Designing a minibinder against the YjbR protein from Leptospira

Target, YjbR protein: MKSIEQLQEFCKSLKATTVDVKWESNLVFSVFNKMYCMYGLENGTISFKVPPEEWSEYVSTTGIIPAPYLAKNGWVRCNRLDLLKKQDLERSIRTSYRMVVERLPKKIQNQLFT
Starting binder, a 79-residue minibinder: QPYEDDLTPRQRERFREFYREYKAKYGKDPEDLSDEELREFFRLHMREWANGNLGASDEDVDLFDPSEEELERIRRILQ

Every structure below, and every gain, loss or lack of change in binding, is a computational estimate, not a laboratory measurement.

1. What happens with E48A/L63D, when the binder's E48, in helix 2, has no steady target contact and its L63, in the loop before helix 3, packs on the target's M35, N73 and W75 while its backbone hydrogen-bonds to N73? The design is expected to be a stronger binder than the starting sequence, and both substitutions carry forward. D63 keeps the backbone bond, forms salt bridges with the target's K34 and K49, and hydrogen-bonds to W75. A negative charge between two lysines probably suits this spot better than a greasy side chain, though E48A was not tested apart from it.

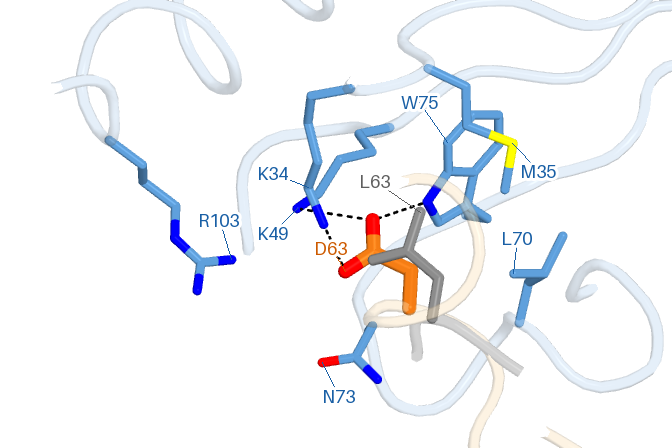
Close-up of L63D, with the old side chain in gray, the new one in orange and target residues including K34, K49, N73 and W75 in blue. Throughout, dashed lines are the polar contacts of just the one model drawn; the description keeps to bonds found in a majority of the models.

2. Can the parent sequence take D5P/F64G? D5, in the N-terminal loop, only grazes the target's P68, while F64, beside D63, packs on W23, M35, Y69 and L70 of the target. This design is predicted to bind far more weakly, so the parent sequence stays as it was. The model finds no dependable placement for the variant, so no new contacts can be read. Glycine has no side chain to replace the large hydrophobic ring of F64, which is a likely part of the problem.

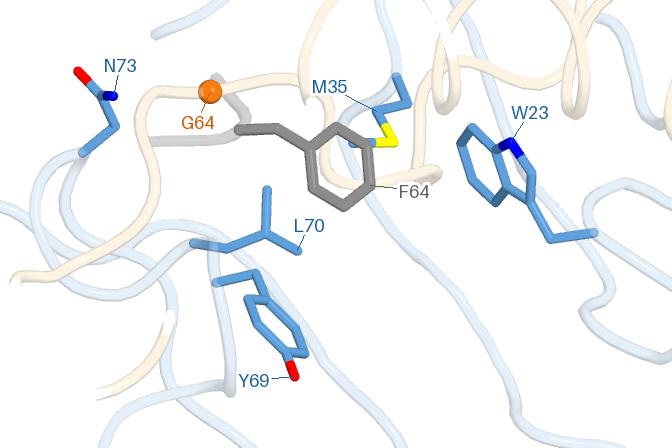
Close-up of F64G, the variant laid onto the earlier design's pose, near the target's W23, M35, Y69 and L70.

3. What do three substitutions, Y3R/D6Y/W49Y, do together? In the parent sequence, Y3 in the N-terminal loop packs on the target's Y69, D6 nearby has no steady contact, and W49 in helix 2 packs on the target's W23. The combination is expected to enhance affinity, and all three changes are kept. R3 lets go of the target and Y49 only brushes W23, but Y6 now packs on P68 and Y69. An aromatic ring probably suits that surface better than a charged aspartate, although the three changes were never separated.

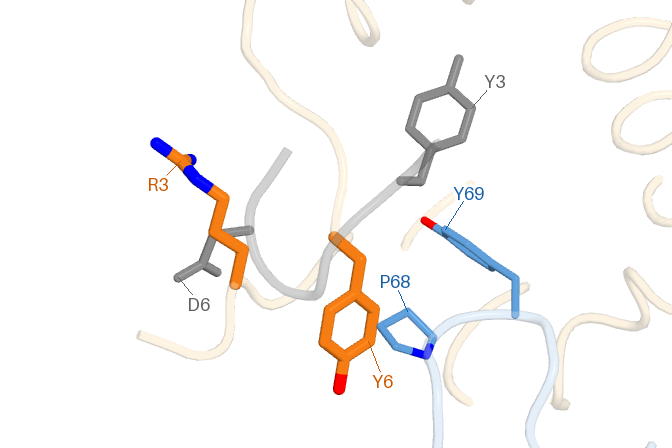
Close-up of D6Y and Y3R, the old binder laid onto the new pose, near the target's P68 and Y69.

4. How does the parent sequence respond to N51Q/F64V/E70R? N51, in the loop after helix 2, hydrogen-bonds to the target's K22; F64 packs on W23, M35 and L70; and E70, in helix 3, packs on Y69 and uses its side chain to hydrogen-bond to that residue's backbone. Affinity is expected to fall sharply, and the substitutions are dropped. No trustworthy pose emerges, so the new contacts are unknown. Arginine reverses the charge of E70, which may cost the bond to Y69, but any of the three could be responsible.

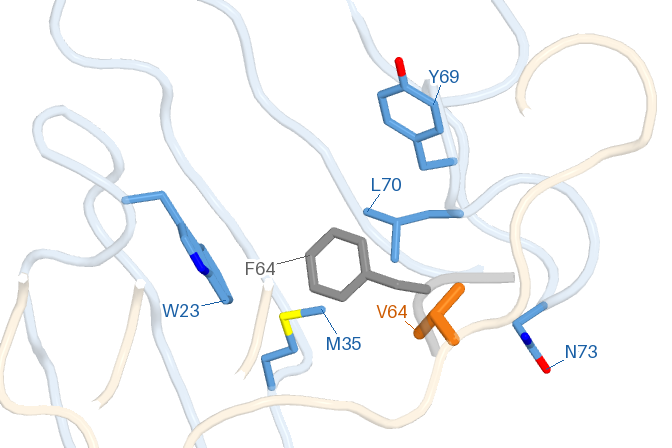
Close-up of F64V, the variant laid onto the earlier design's pose, near the target's W23, M35, Y69 and L70.

5. Does G55D/E59F help or hurt? Both residues sit in the long loop between helices 2 and 3. G55 has no steady target contact, while E59 packs on the target's K22 and W23 and forms a salt bridge with K22. Neither, it seems: predicted affinity is about the same, and the parent sequence is retained. F59 loses the salt bridge but packs on K22, W23, N33 and M35, and D55 still touches nothing steadily. Wider aromatic packing may offset the lost charge pairing.

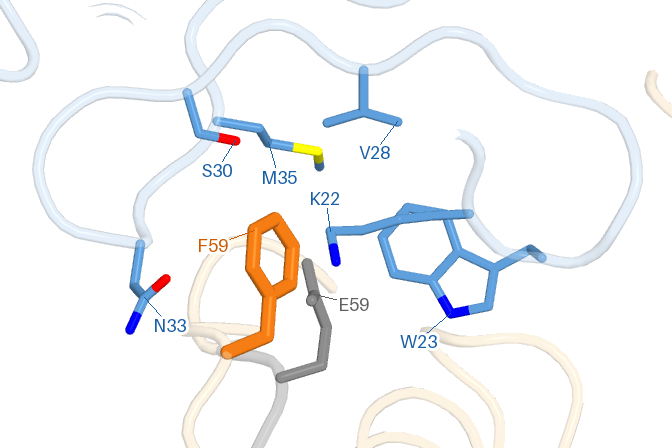
Close-up of E59F, near the target's K22, W23, N33 and M35.

6. What if the N-terminal loop and the end of helix 2 change at once, through D5P/Y6E/A50G? The backbone of D5 hydrogen-bonds to the target's Y69, Y6 packs on P68 and Y69, and A50 packs on W23 and pairs with it backbone to backbone. The design is expected to be a weaker binder, so the parent sequence stands. P5 packs on P68 and R77, but E6 has no steady contact and G50 barely meets V21, K22 and W23. Putting a charge where an aromatic ring had packed is a plausible cause, though not an isolated one.

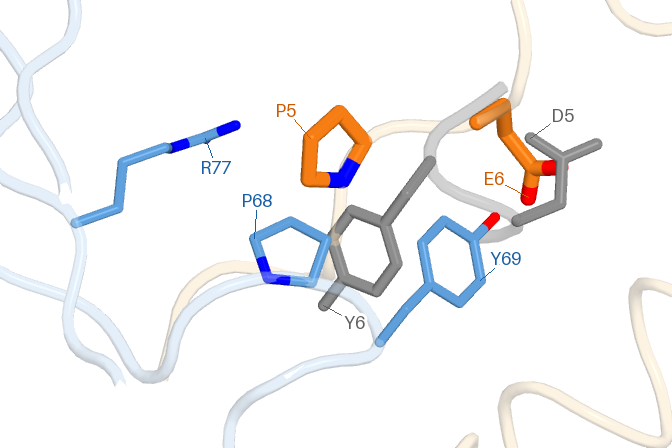
Close-up of Y6E and D5P, near the target's P68, Y69 and R77.

7. Would a tyrosine serve at position 59, in E59Y/V61I? E59 holds the target's K22 by a salt bridge and packs on K22 and W23, while V61, in the same loop, just touches W23. The predicted affinity is essentially unchanged, and neither substitution is adopted. Y59 packs on K22, W23, S30 and N33, hydrogen-bonds to S30, and reaches the backbone of M35 with its side chain; I61 touches W23 as lightly as before. The new packing and polar contacts may roughly repay the lost salt bridge.

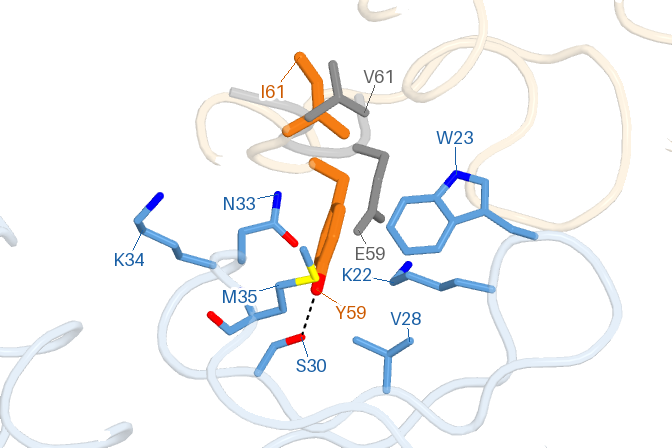
Close-up of E59Y and V61I, near the target's K22, W23, S30, N33 and M35.

8. Can tyrosines replace both R10 and I74, as R10Y/I74Y? R10, in helix 1, forms a salt bridge with the target's E24, and I74, in helix 3, grazes Y69. This design is predicted to bind much more weakly and is set aside. Y74 does pack on Y69, but Y10 has no steady contact. A neutral side chain cannot replace the charge pairing with E24, which probably outweighs the gain at Y69.

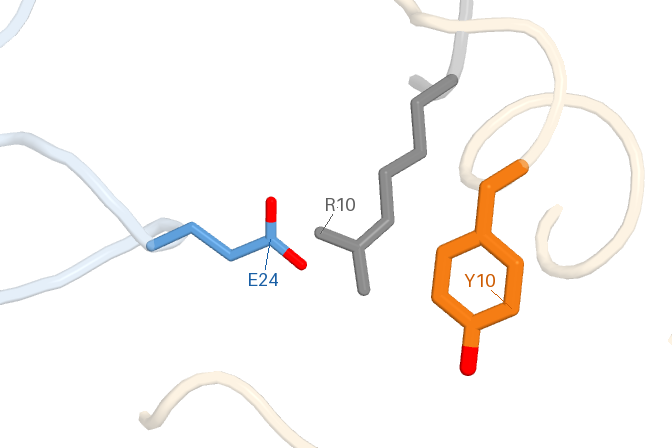
Close-up of R10Y, near the target's E24.

9. Does the acid's length matter in D63E/E70D, where both negative charges are preserved? D63 forms a salt bridge with the target's K49, hydrogen-bonds to W75, packs on N73 and bonds to it through its backbone; E70 packs on Y69 and hydrogen-bonds to its backbone. A large loss of affinity is expected, and the parent sequence remains. Yet E63 bridges both K34 and K49 and packs on M35, and D70 keeps both contacts of E70. Backbone bonds from A50 to W23 and from D58 to N33 disappear, but the contacts do not clearly explain so large a drop.

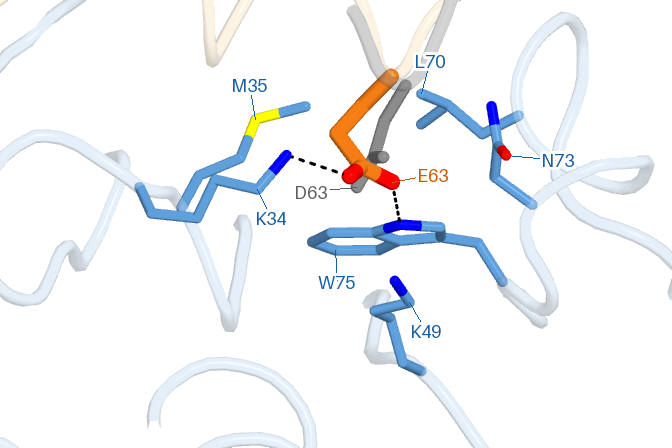
Close-up of D63E, near the target's K34, M35, K49, N73 and W75.

10. What if a hydroxyl and a charge are removed, by Y6F/D63Q? Y6 packs on the target's P68 and Y69, and D63 has its salt bridge with K49 as well as its contacts with N73 and W75. The result is expected to reduce affinity, and neither change is carried forward. F6 turns to W23, N26, M38 and Y69, while Q63 keeps its hydrogen bonds to N73 and W75 but not the salt bridge. Neutral glutamine cannot pair with a lysine's charge, a likely contributor, though Y6F changed too.

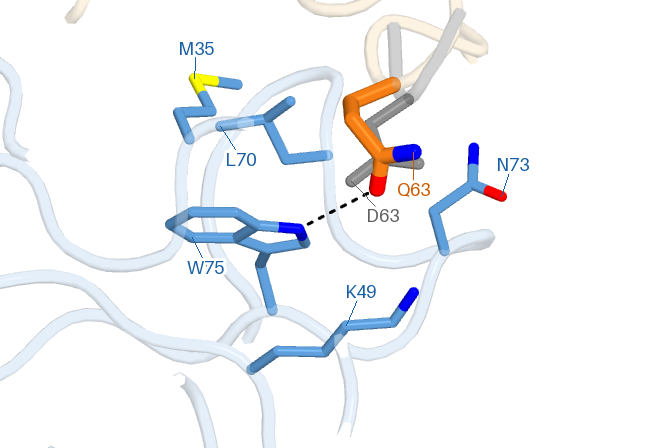
Close-up of D63Q, near the target's M35, K49, N73 and W75.

11. How does Y6F fare alongside F42P? Y6 packs on the target's P68 and Y69, and F42, in helix 2, packs on Y69 as well. The design is predicted to be a far weaker binder, leaving the parent sequence in place. The whole pose shifts: F6 packs on W23, Y69 and L70, P42 has no steady contact, and M46 and A50 lose their backbone bonds to W23. Losing the aromatic side chain at 42 probably contributes.

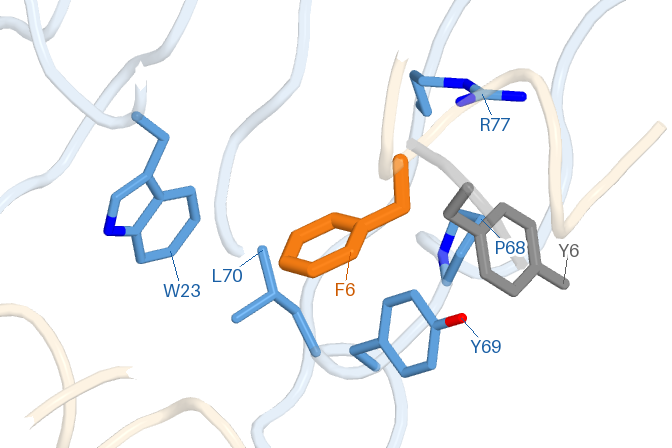
Close-up of Y6F, the old binder laid onto the new pose, near the target's W23, P68, Y69 and L70.

12. What follows from E59K/E70V, which takes away two negative charges? E59 forms a salt bridge with the target's K22 and packs on K22 and W23; E70 packs on Y69 and hydrogen-bonds to its backbone. Binding is predicted to be much weaker, and the design is not kept. The model cannot settle on a pose, so the new contacts are unknown. A lysine near the target's K22 would set like charges against each other, one possible reason, but E70V may matter just as much.

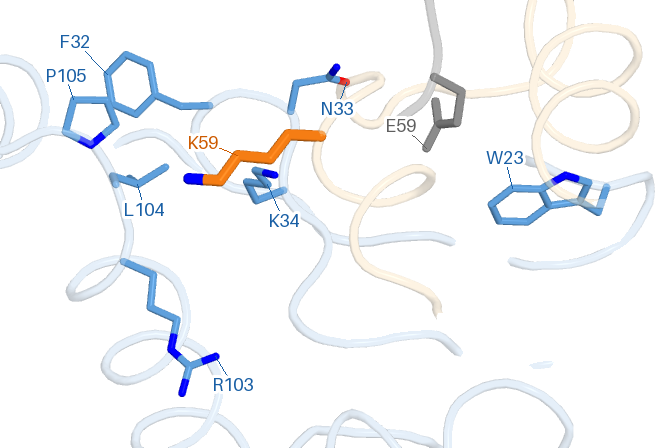
Close-up of E59K, the variant laid onto the earlier design's pose, near the target's W23, N33 and K34.

13. Is E59F any different when paired with F15L? F15, in helix 1, has no steady target contact, and E59 still has its salt bridge with K22 and its packing on K22 and W23. This time the design is predicted to bind more tightly, and both substitutions join the parent sequence. F59 packs on K22, W23 and N33, D58 and D60 both bond to N33, and R14 packs on E24; L15 touches nothing steadily. The aromatic ring probably helps, but E59F with G55D made no difference, so its own share is uncertain.

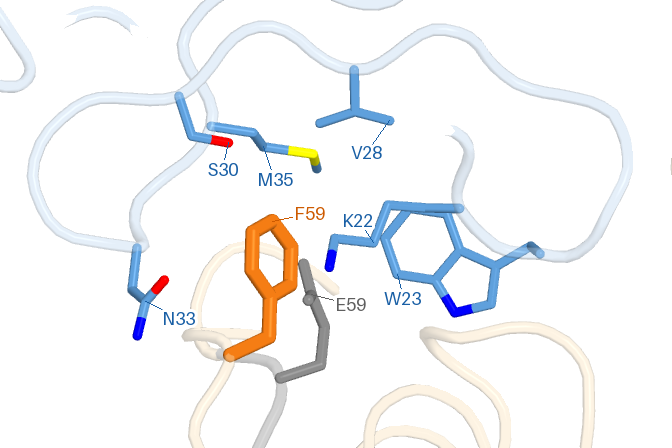
Close-up of E59F, near the target's K22, W23, S30, N33 and M35.

14. Can the loop before helix 3 accept F64I/D65Q? F64 packs on the target's W23, M35 and L70, while D65 pairs backbone to backbone with Y69, packs on K72 and forms a salt bridge with it. Little change in affinity is expected, and the parent sequence is left alone. I64 still packs on W23 and L70; Q65 keeps the backbone pairing and the packing, and hydrogen-bonds to N73 in place of the salt bridge. Isoleucine is still bulky and hydrophobic, which may be why the swap is tolerated.

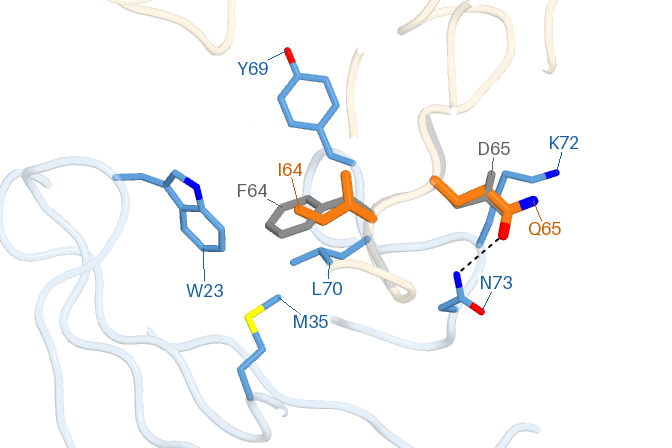
Close-up of F64I and D65Q, near the target's W23, M35, Y69, L70, K72 and N73.

15. What becomes of the contacts with the target's Y69 under F42N/G52K/E70F? F42 packs on Y69, E70 packs on it and hydrogen-bonds to its backbone, and G52, in the loop after helix 2, grazes E24. The design is expected to bind far more weakly, and none of the three is retained. N42 hardly meets Y69, K52 has no steady contact, and F70 packs on Y69 without the hydrogen bond. Phenylalanine's side chain has no polar group to form that bond, a probable part of the loss.

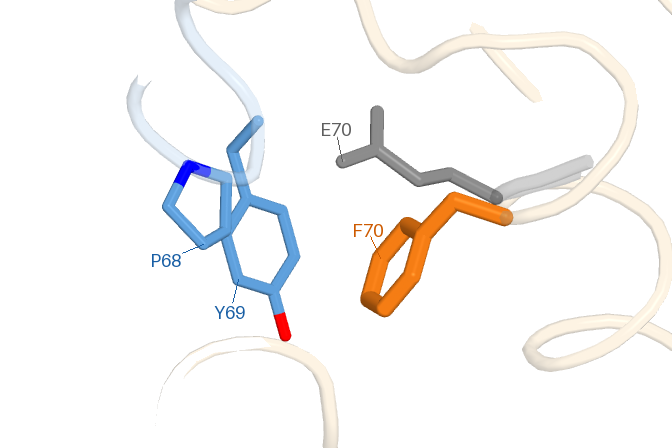
Close-up of E70F, near the target's P68 and Y69.

16. Would a larger side chain at position 50 pay off, in Y6I/A50Y? Y6 packs on the target's P68, and A50 pairs backbone to backbone with W23. The design is predicted to bind more weakly, so the parent sequence holds. Y50 gains packing on K22, W23 and E24 and a side-chain bond to the backbone of E24, yet I6 loses its steady contact, as do R14 with E24 and N51 with K22. The new contacts probably do not repay those lost.

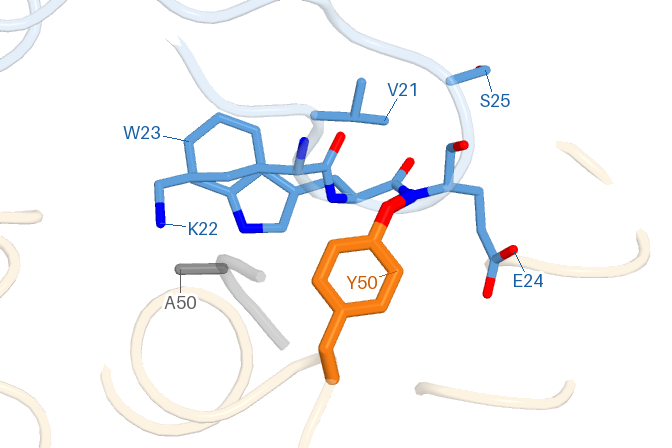
Close-up of A50Y, the old binder laid onto the new pose, near the target's V21, K22, W23 and E24.

17. And what of R39K/F42L/F64P? R39, in helix 2, lies near the like-charged K72 of the target, F42 packs on Y69, and F64 packs on W23, M35 and L70. A steep fall in affinity is expected, and the parent sequence is unchanged. The prediction offers no reliable pose, so the new contacts stay unknown. Two aromatic rings disappear together, a likely cause, while R39K keeps its positive charge.

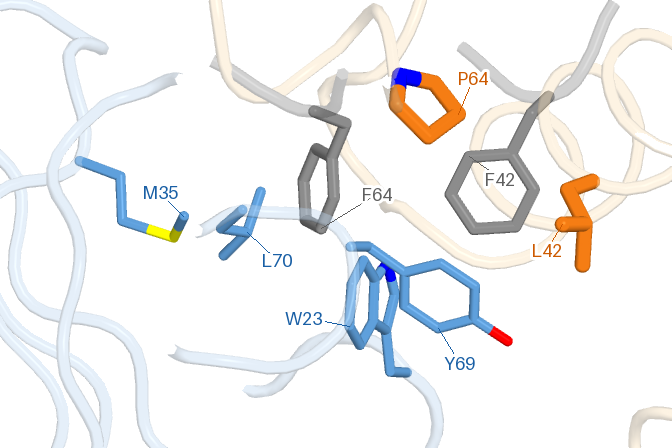
Close-up of F64P and F42L, near the target's W23, M35, Y69 and L70.

The best design overall carries E48A/L63D, Y3R/D6Y/W49Y and F15L/E59F, and is predicted to bind far more tightly than the starting sequence: QPREDYLTPRQRERLREFYREYKAKYGKDPEDLSDEELREFFRLHMRAYANGNLGASDFDVDDFDPSEEELERIRRILQ

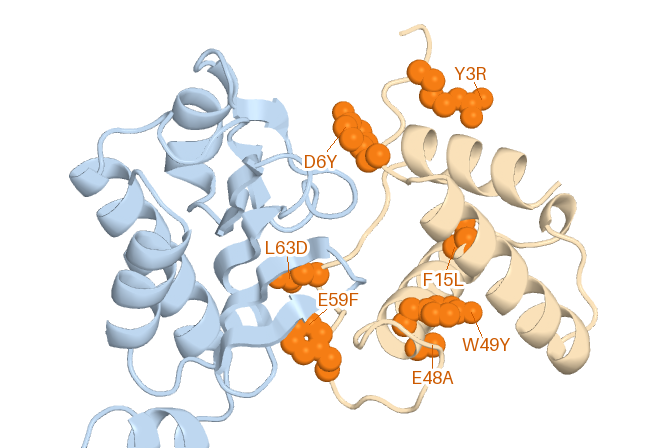
The whole final complex, with the target in pale blue, the binder in pale orange and the side chains that differ from the start as orange spheres.

What does this target want from a binder? The predictions favor bulky hydrophobic side chains over its W23, M35, Y69 and L70. At position 64, phenylalanine serves and isoleucine appears tolerated, while designs with glycine, valine or proline fare far worse. At 42, every design that replaces phenylalanine is much weaker. Tyrosine is the best choice seen at 6, and phenylalanine or tyrosine can stand in for glutamate at 59, where lysine is best avoided.

Charge matters as well. The target's K34 and K49 favor an aspartate at 63; glutamate and glutamine there both come with losses. Its E24 favors an arginine at 10. Glutamate at 70 is worth keeping, since every design that changes it is far weaker, even with aspartate. Aspartate at 65 pairs with K72, but glutamine may do. Alanine at 50 is preferred to glycine or tyrosine, and proline at 5 appears only in weaker designs.

Most of these substitutions were tried in company, so each lesson is a lead to test one change at a time, not a settled rule.